Engineer: The target is a HicB-like antitoxin domain-containing protein: MIRTYQYYAIFNFAEDGINVTFPDLPGCITCGDSVDEALLMAKEALELFLDGEPVEDIPPPQWLMPELLNLKDKAYLIEASITYY

The starting nanobody, numbered sequentially along its chain, is: QVQLQESGGGLVQPGGSLRLSCAASGSISAIYSTGWYRQPPGKQREWVATILSNGRIIYADSVKGRFAISRDNAKNTVYLQMNDLKPEDTAVYYCNAKAHGRLSWGQGTQVTVSS

In silico complex, binder last:
Amino acid sequence: MIRTYQYYAIFNFAEDGINVTFPDLPGCITCGDSVDEALLMAKEALELFLDGEPVEDIPPPQWLMPELLNLKDKAYLIEASITYY
Amino acid sequence: QVQLQESGGGLVQPGGSLRLSCAASGSISAIYSTGWYRQPPGKQREWVATILSNGRIIYADSVKGRFAISRDNAKNTVYLQMNDLKPEDTAVYYCNAKAHGRLSWGQGTQVTVSS
Repeated sequence: MIRTYQYYAIFNFAEDGINVTFPDLPGCITCGDSVDEALLMAKEALELFLDGEPVEDIPPPQWLMPELLNLKDKAYLIEASITYY
Repeated sequence: QVQLQESGGGLVQPGGSLRLSCAASGSISAIYSTGWYRQPPGKQREWVATILSNGRIIYADSVKGRFAISRDNAKNTVYLQMNDLKPEDTAVYYCNAKAHGRLSWGQGTQVTVSS
């Protein structure tokens, strides 16, 4: 069975790269040196986070459109598909 | 393959301190993230702190200002310095490591904060 999940990621643009966090998934954290790399890393981090959790323990997405408090922040919707056997 | 071993847990009084260690071995060059998590008795595992390969550190709000994560690259070890410990910090503490395509967990170390 394949389940598809969508969560917003916050991209924080810092001097030495891009920090990626997921407001609804504490500890699902990564980084990249460009937007394209950070998007790829965000998808991988989300997949690893979700694949390691039972379905009943996965927090529902509650953050629908973040209020961005930092001019260096952007929100991206990240999609992951997890196969359950 | 990355193998992780936590150590440094124990019994401590409120207000005390402990330093946890997470020693990594195996294919460690691909690790981009090392995190600390804790599972209080009867509760879900919760995130505590993360250190990224680029040196960035992020803390959960509940531990900010009391806990400090650090890394010793020569020893391939990540530390969690826990200060001003409270009974609610009682949990099994786990570290994990994220490398491209793989997530590895340690076995956990018990921290008990009790009067």

How does it sit?

Analyst: Every structure and outcome here is computed, with each swap's effect inferred from a predicted interface rather than measured. The nanobody's CDR2 lies against target strands around Asn19 and Ile29, CDR1 meets target Thr30 and Met41, and CDR3 reaches the helix bearing Glu44. The framework joins in: Trp47 covers target Pro26, Gly27 and Ile29, while Tyr37, Gln44 and Arg45 make polar contacts with the target's Gly27 backbone, Asp57 and Glu53, respectively.

Engineer: In CDR3, Gly101 hydrogen-bonds through its backbone to target Glu44. Predicted verdict on glycine 101 to valine?

Analyst: Detrimental. The candidate has no reliable placement on the target. A branched side chain may restrict a backbone that needs glycine's freedom.

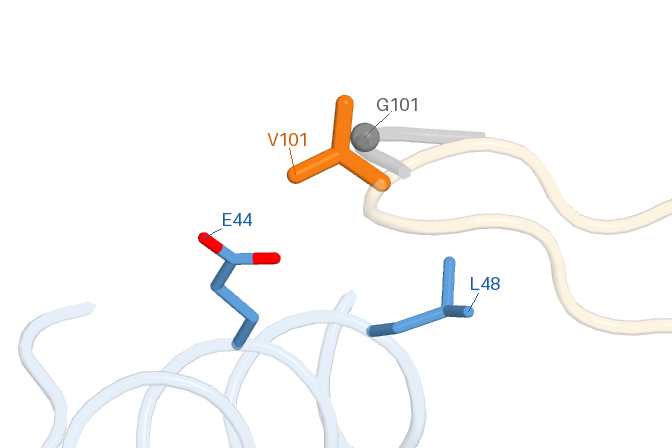
Glycine 101 to valine near target Glu44 and Leu48, with the old residue gray, the new one orange and the target's residues blue. Each close-up shows one of several predicted models, with close polar atoms joined by dashes; some don't hold up in repeat predictions, and the text doesn't count them.

Engineer: CDR2's Asn54 grazes target Asn19 and Cys31. Is binding predicted tighter or looser after asparagine 54 to aspartate?

Analyst: Looser, and the binding position becomes uncertain. Added negative charge may be unwelcome on this acidic target.

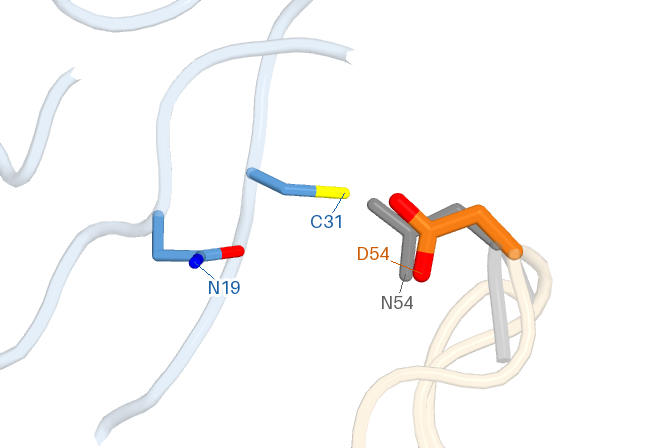
Asparagine 54 to aspartate, overlaid on the earlier pose, with target Asn19 and Cys31.

Engineer: Lys98 in CDR3 only brushes target Gly27. Before I order lysine 98 to leucine, is it predicted to hurt binding?

Analyst: No, it helps. Leu98 rests against target Ala45, and a hydrocarbon side chain probably suits that helix face better than a charged one. This candidate becomes the running best.

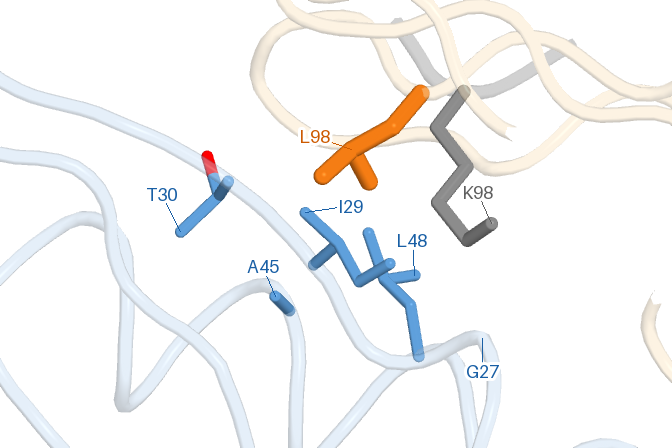
Lysine 98 to leucine among target Gly27, Ile29, Thr30, Ala45 and Leu48.

Engineer: CDR2's Leu52 lies across target Ile29, Thr30 and Cys31. Should I expect leucine 52 to lysine to leave binding intact, or change it?

Analyst: Expect a large change for the worse. No dependable pose emerges, plausibly because burying a charge against this strand means stripping away its water.

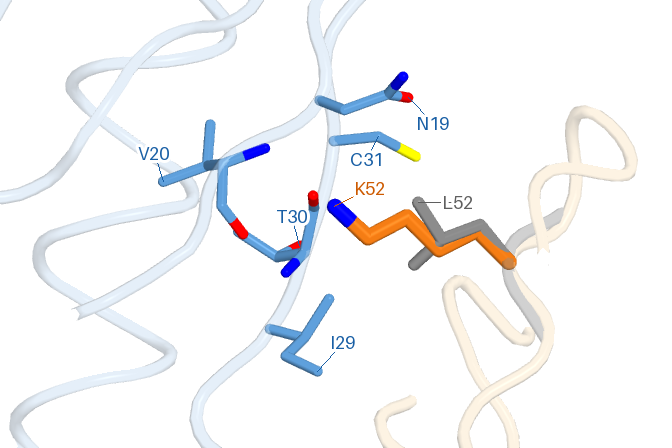
Leucine 52 to lysine, overlaid on the earlier pose, with target Asn19, Ile29, Thr30 and Cys31.

Engineer: Ser33 in CDR1 sits at the edge of target Ile29. Computed verdict on serine 33 to aspartate?

Analyst: Strongly detrimental, with no trustworthy arrangement of the pair. A carboxylate probably finds nothing to offset its charge beside that hydrophobic residue.

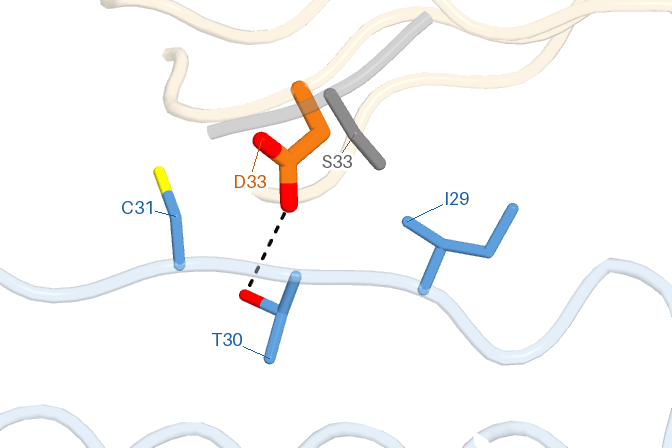
Serine 33 to aspartate beside target Ile29, Thr30 and Cys31.

Engineer: Back to Leu52, on target Ile29, Thr30 and Cys31. Tighter or looser in the prediction after leucine 52 to alanine?

Analyst: Looser, and the pose is doubtful. A methyl group likely covers too little of the strand and offers no polar contact in exchange.

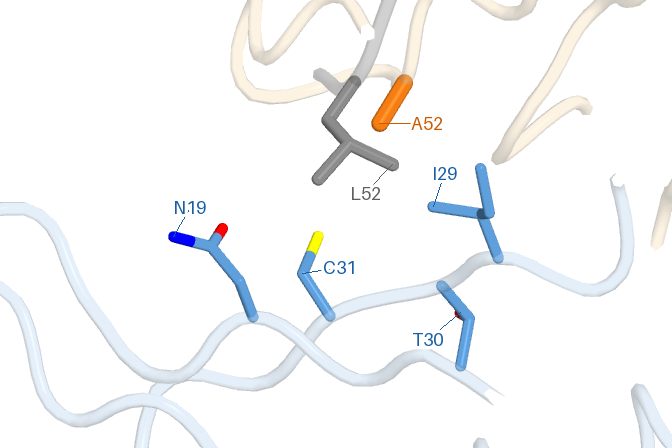
Leucine 52 to alanine with target Asn19, Ile29, Thr30 and Cys31.

Engineer: CDR3's Leu103 leans on target Leu48. Before leucine 103 to valine goes on the order sheet, does it hurt predicted binding?

Analyst: Yes, it suffers. The nanobody cannot be placed with confidence. Valine is also hydrophobic, but may be too short to reach the helix.

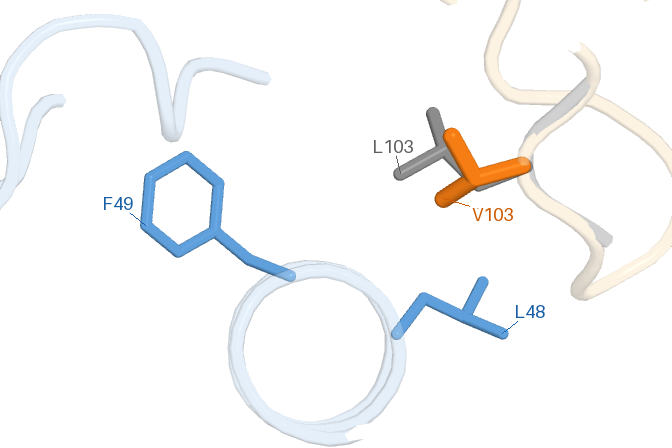
Leucine 103 to valine, overlaid on the earlier pose, with target Leu48 and Phe49.

Engineer: Ile58 in CDR2 contacts target Ile29. Should I expect isoleucine 58 to tyrosine to change binding?

Analyst: Yes, expect it to be far better. Tyr58 spans target Thr21 as well as Ile29, so the broad ring probably covers the strands more fully. Elsewhere, nanobody Tyr32 gains contact with target Cys31 and a hydrogen bond to Glu37, and nanobody Asn54 bonds to the target's Asp16 backbone. The running best now carries Leu98 and Tyr58.

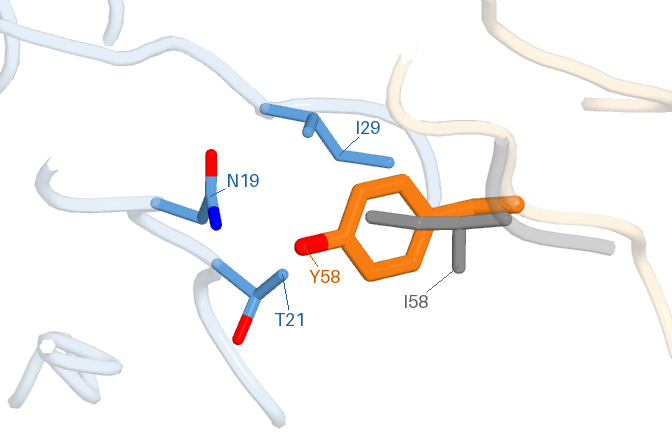
Isoleucine 58 to tyrosine with target Asn19, Thr21 and Ile29.

Engineer: Leu52 now touches target Asn19 along with Ile29, Thr30 and Cys31. Predicted verdict on leucine 52 to phenylalanine?

Analyst: Detrimental. The nanobody takes a different pose, with Phe52 against target Thr21. The ring may be too bulky for leucine's space.

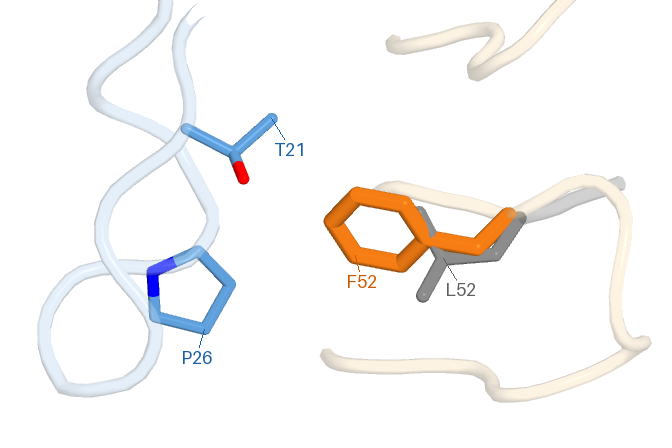
Leucine 52 to phenylalanine, with the old binder overlaid on the new pose, near target Thr21 and Pro26.

Engineer: Take Gly101 again, with its backbone bond to target Glu44. Tighter or looser modelled binding after glycine 101 to threonine?

Analyst: Looser, although that bond survives. Nanobody Leu98 picks up target Leu48, but Tyr32 loses target Cys31 and Glu37, and Leu52 loses target Asn19. Threonine branches like valine, so it may strain the loop and shift the nanobody.

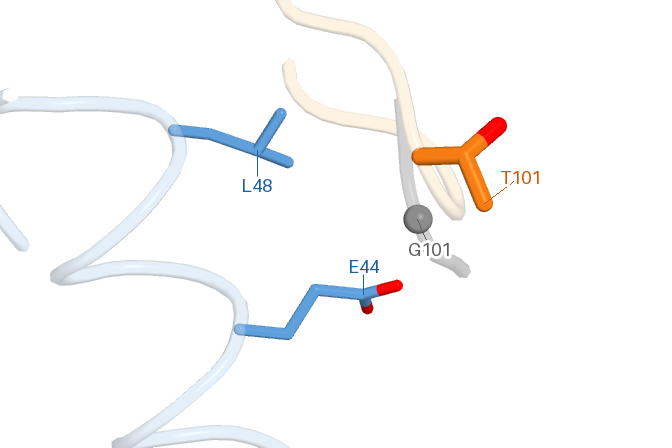
Glycine 101 to threonine near target Glu44 and Leu48.

Engineer: CDR2's Ser53 only skims target Cys31. Before I order serine 53 to alanine, is it expected to hurt binding?

Analyst: Yes, it is. Ala53 has no consistent contact with the target. So light a touch hardly explains the loss, but the hydroxyl may help shape CDR2.

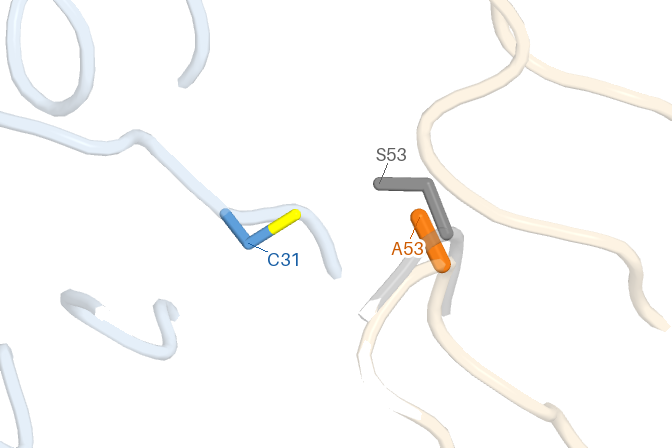
Serine 53 to alanine beside target Cys31.

Engineer: With Leu52 against target Asn19, Ile29, Thr30 and Cys31, should I expect leucine 52 to threonine to leave binding intact?

Analyst: Yes, expect it about the same. Thr52 keeps target Cys31 and hydrogen-bonds to Asn19. Nanobody Ser33 bonds to the target's Ile29 backbone and Leu98 reaches target Thr30, while nanobody Asn54 and Arg56 lose their bonds to target Asp16. New polar contacts seem to offset the losses. The running best keeps leucine.

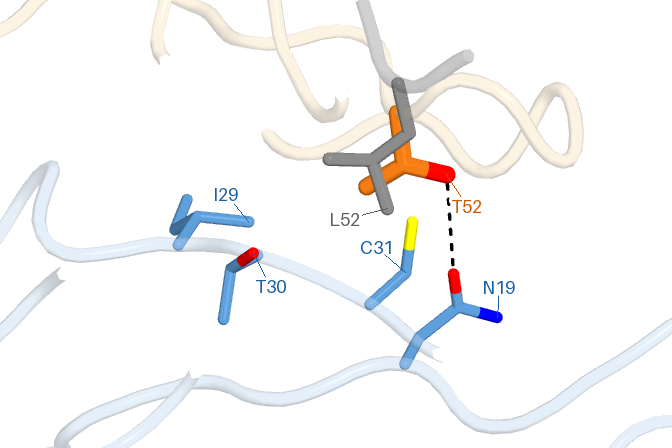
Leucine 52 to threonine with target Asn19, Ile29, Thr30 and Cys31.

Engineer: Arg56 in CDR2 forms a salt bridge with target Asp16 and rests on Asn19. Computed verdict on arginine 56 to isoleucine?

Analyst: Detrimental. Ile56 keeps target Asn19 but cannot pair with Asp16. Nanobody Tyr32 and Leu52 both lose target Cys31, and Tyr32 also loses Glu37. The salt bridge probably helps seat CDR2, and here no new bond replaces it.

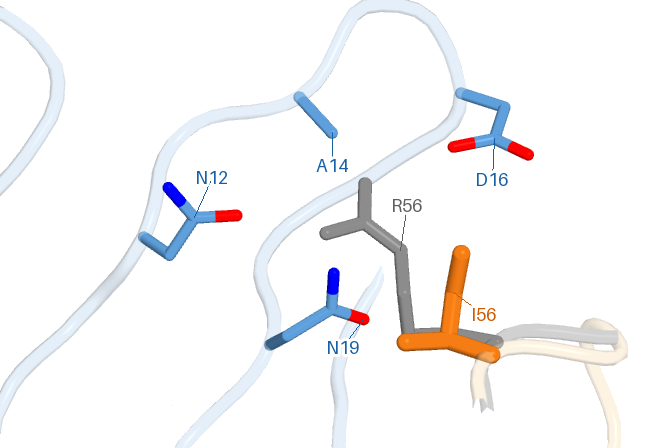
Arginine 56 to isoleucine with target Asn12, Ala14, Asp16 and Asn19.

Engineer: CDR3's Ala99 has only glancing contact with target Met41, Glu44 and Leu48. Is binding predicted tighter or looser after alanine 99 to leucine?

Analyst: Neither, really. Leu99 stays just as peripheral, though nanobody His100 settles against target Glu44. The extra bulk probably points away from the interface. The running best keeps alanine.

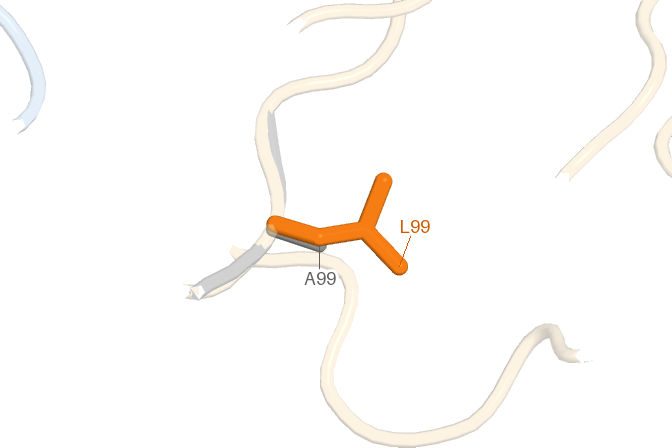
Alanine 99 to leucine, with no target residue near enough to be drawn.

Engineer: Return to Ser53, on the fringe of target Cys31. Before I order serine 53 to glycine, does it hurt predicted binding?

Analyst: Yes, severely. Gly53 makes no lasting target contact either. Like alanine it lacks the hydroxyl, and its flexibility may loosen CDR2 further.

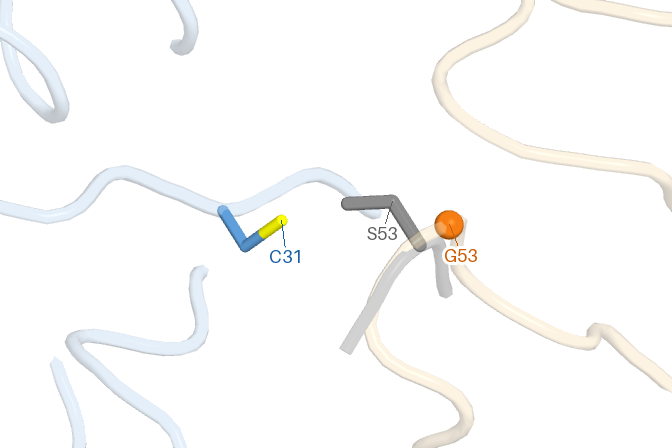
Serine 53 to glycine beside target Cys31.

Engineer: Leu98 now sits against target Met41 and Ala45. Should I expect leucine 98 to valine to preserve binding, or change it?

Analyst: Expect a change for the worse. Val98 merely grazes target Leu48. Nanobody Tyr32 trades target Cys31 and Glu37 for a hydrogen bond to Glu44, and Leu52 loses target Asn19. The site seems to need leucine's reach as well as its nonpolar character.

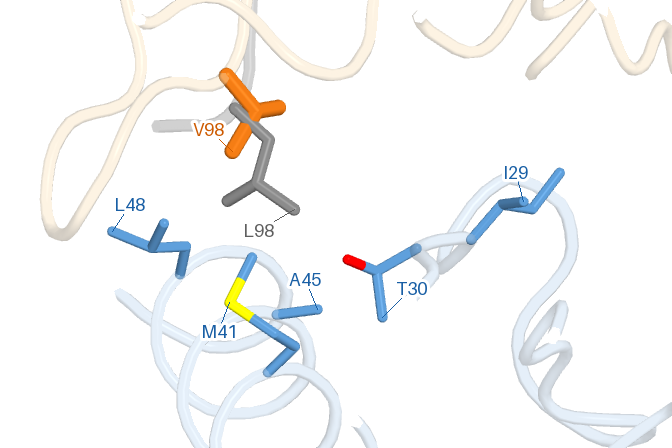
Leucine 98 to valine among target Ile29, Thr30, Met41, Ala45 and Leu48.

Engineer: His100 in CDR3 touches target Leu40 and hydrogen-bonds to Glu44. Predicted verdict on histidine 100 to arginine?

Analyst: Beneficial. Arg100 lies along target Leu40, Met41 and Glu44, and forms a salt bridge with that glutamate. Its long stem likely covers the helix while its charged tip meets the acid. It joins Leu98 and Tyr58 in the running best.

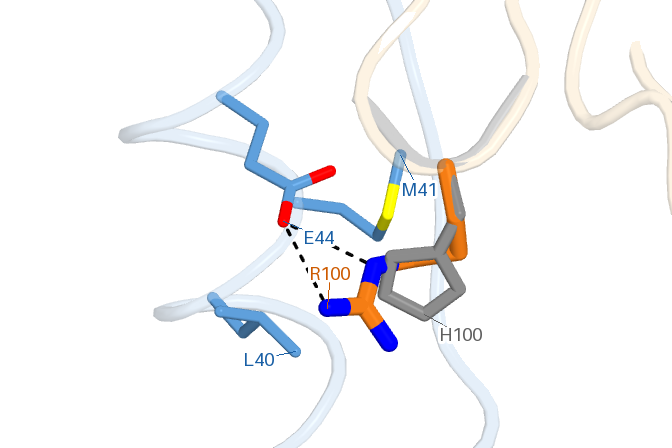
Histidine 100 to arginine with target Leu40, Met41 and Glu44.

Engineer: CDR1's Tyr32 contacts target Cys31 and Met41 and hydrogen-bonds to Glu37. Tighter or looser computed binding after tyrosine 32 to methionine?

Analyst: Looser. Met32 keeps target Cys31 and Met41, but not the bond to Glu37. Nanobody Leu103 gains target Phe49, while Leu98 loses target Met41 and Arg100 loses target Leu40. Tyrosine's ring and hydroxyl may steady CDR3's fit too.

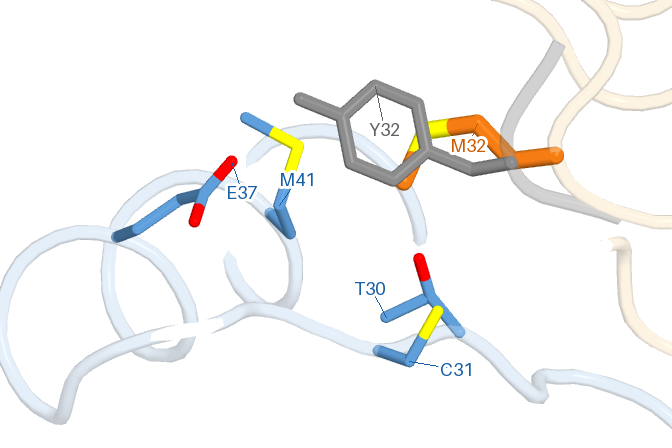
Tyrosine 32 to methionine with target Thr30, Cys31, Glu37 and Met41.

Engineer: Tyr32 still holds target Cys31, Met41 and Glu37 in the running best. Before I order tyrosine 32 to leucine, is binding predicted to suffer?

Analyst: Yes. Leu32 only brushes target Thr30 and Met41. CDR3's contacts shift as they do with methionine, and nanobody Leu52 also loses target Cys31. A hydrophobic side chain alone apparently cannot replace the ring and its hydrogen bond.

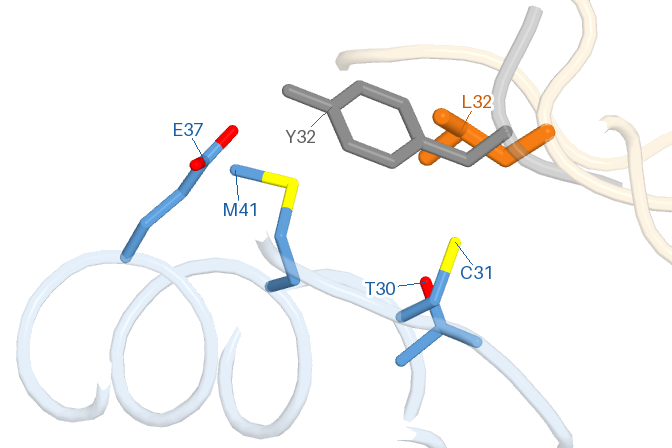
Tyrosine 32 to leucine with target Thr30, Cys31, Glu37 and Met41.

Engineer: Which design is best overall?

Analyst: The one combining lysine 98 to leucine, isoleucine 58 to tyrosine and histidine 100 to arginine. It is predicted to bind far better than the start, with a confidently modelled interface. Its sequence is: QVQLQESGGGLVQPGGSLRLSCAASGSISAIYSTGWYRQPPGKQREWVATILSNGRIYYADSVKGRFAISRDNAKNTVYLQMNDLKPEDTAVYYCNALARGRLSWGQGTQVTVSS

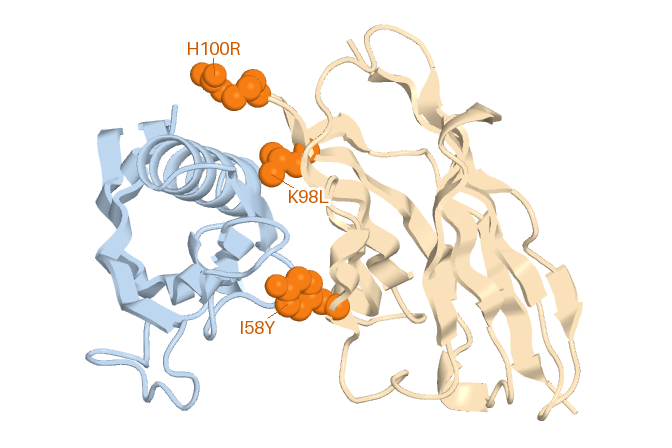
The final complex, with the target pale blue, the nanobody pale orange and the side chains that differ from the start as orange spheres.

Engineer: So what does this target want from a binder?

Analyst: The predictions favor a well-fitted, uncharged core with positive charges at its edges. On the strands, nanobody Tyr58 covers target Thr21 and Ile29, and position 52 suits a moderate, neutral side chain, either leucine or threonine. Nanobody Tyr32 links strand and helix, using its ring on target Cys31 and Met41 and its hydroxyl on Glu37. Along the helix, leucine is favored at nanobody position 98 for target Met41 and Ala45, and at 103 for target Leu48. Arginines at 56 and 100 pair with target Asp16 and Glu44. The framework contacts from Tyr37, Gln44, Arg45 and Trp47 persist, though no swap tests them.

The predictions also favor keeping the nanobody's Ser53 and Gly101, probably for loop shape, while leucine at 99 adds nothing. They argue against aspartate at 33 or 54, against lysine, alanine or phenylalanine at 52, against replacing Tyr32 with an aliphatic side chain, and against shortening the leucines at 98 and 103.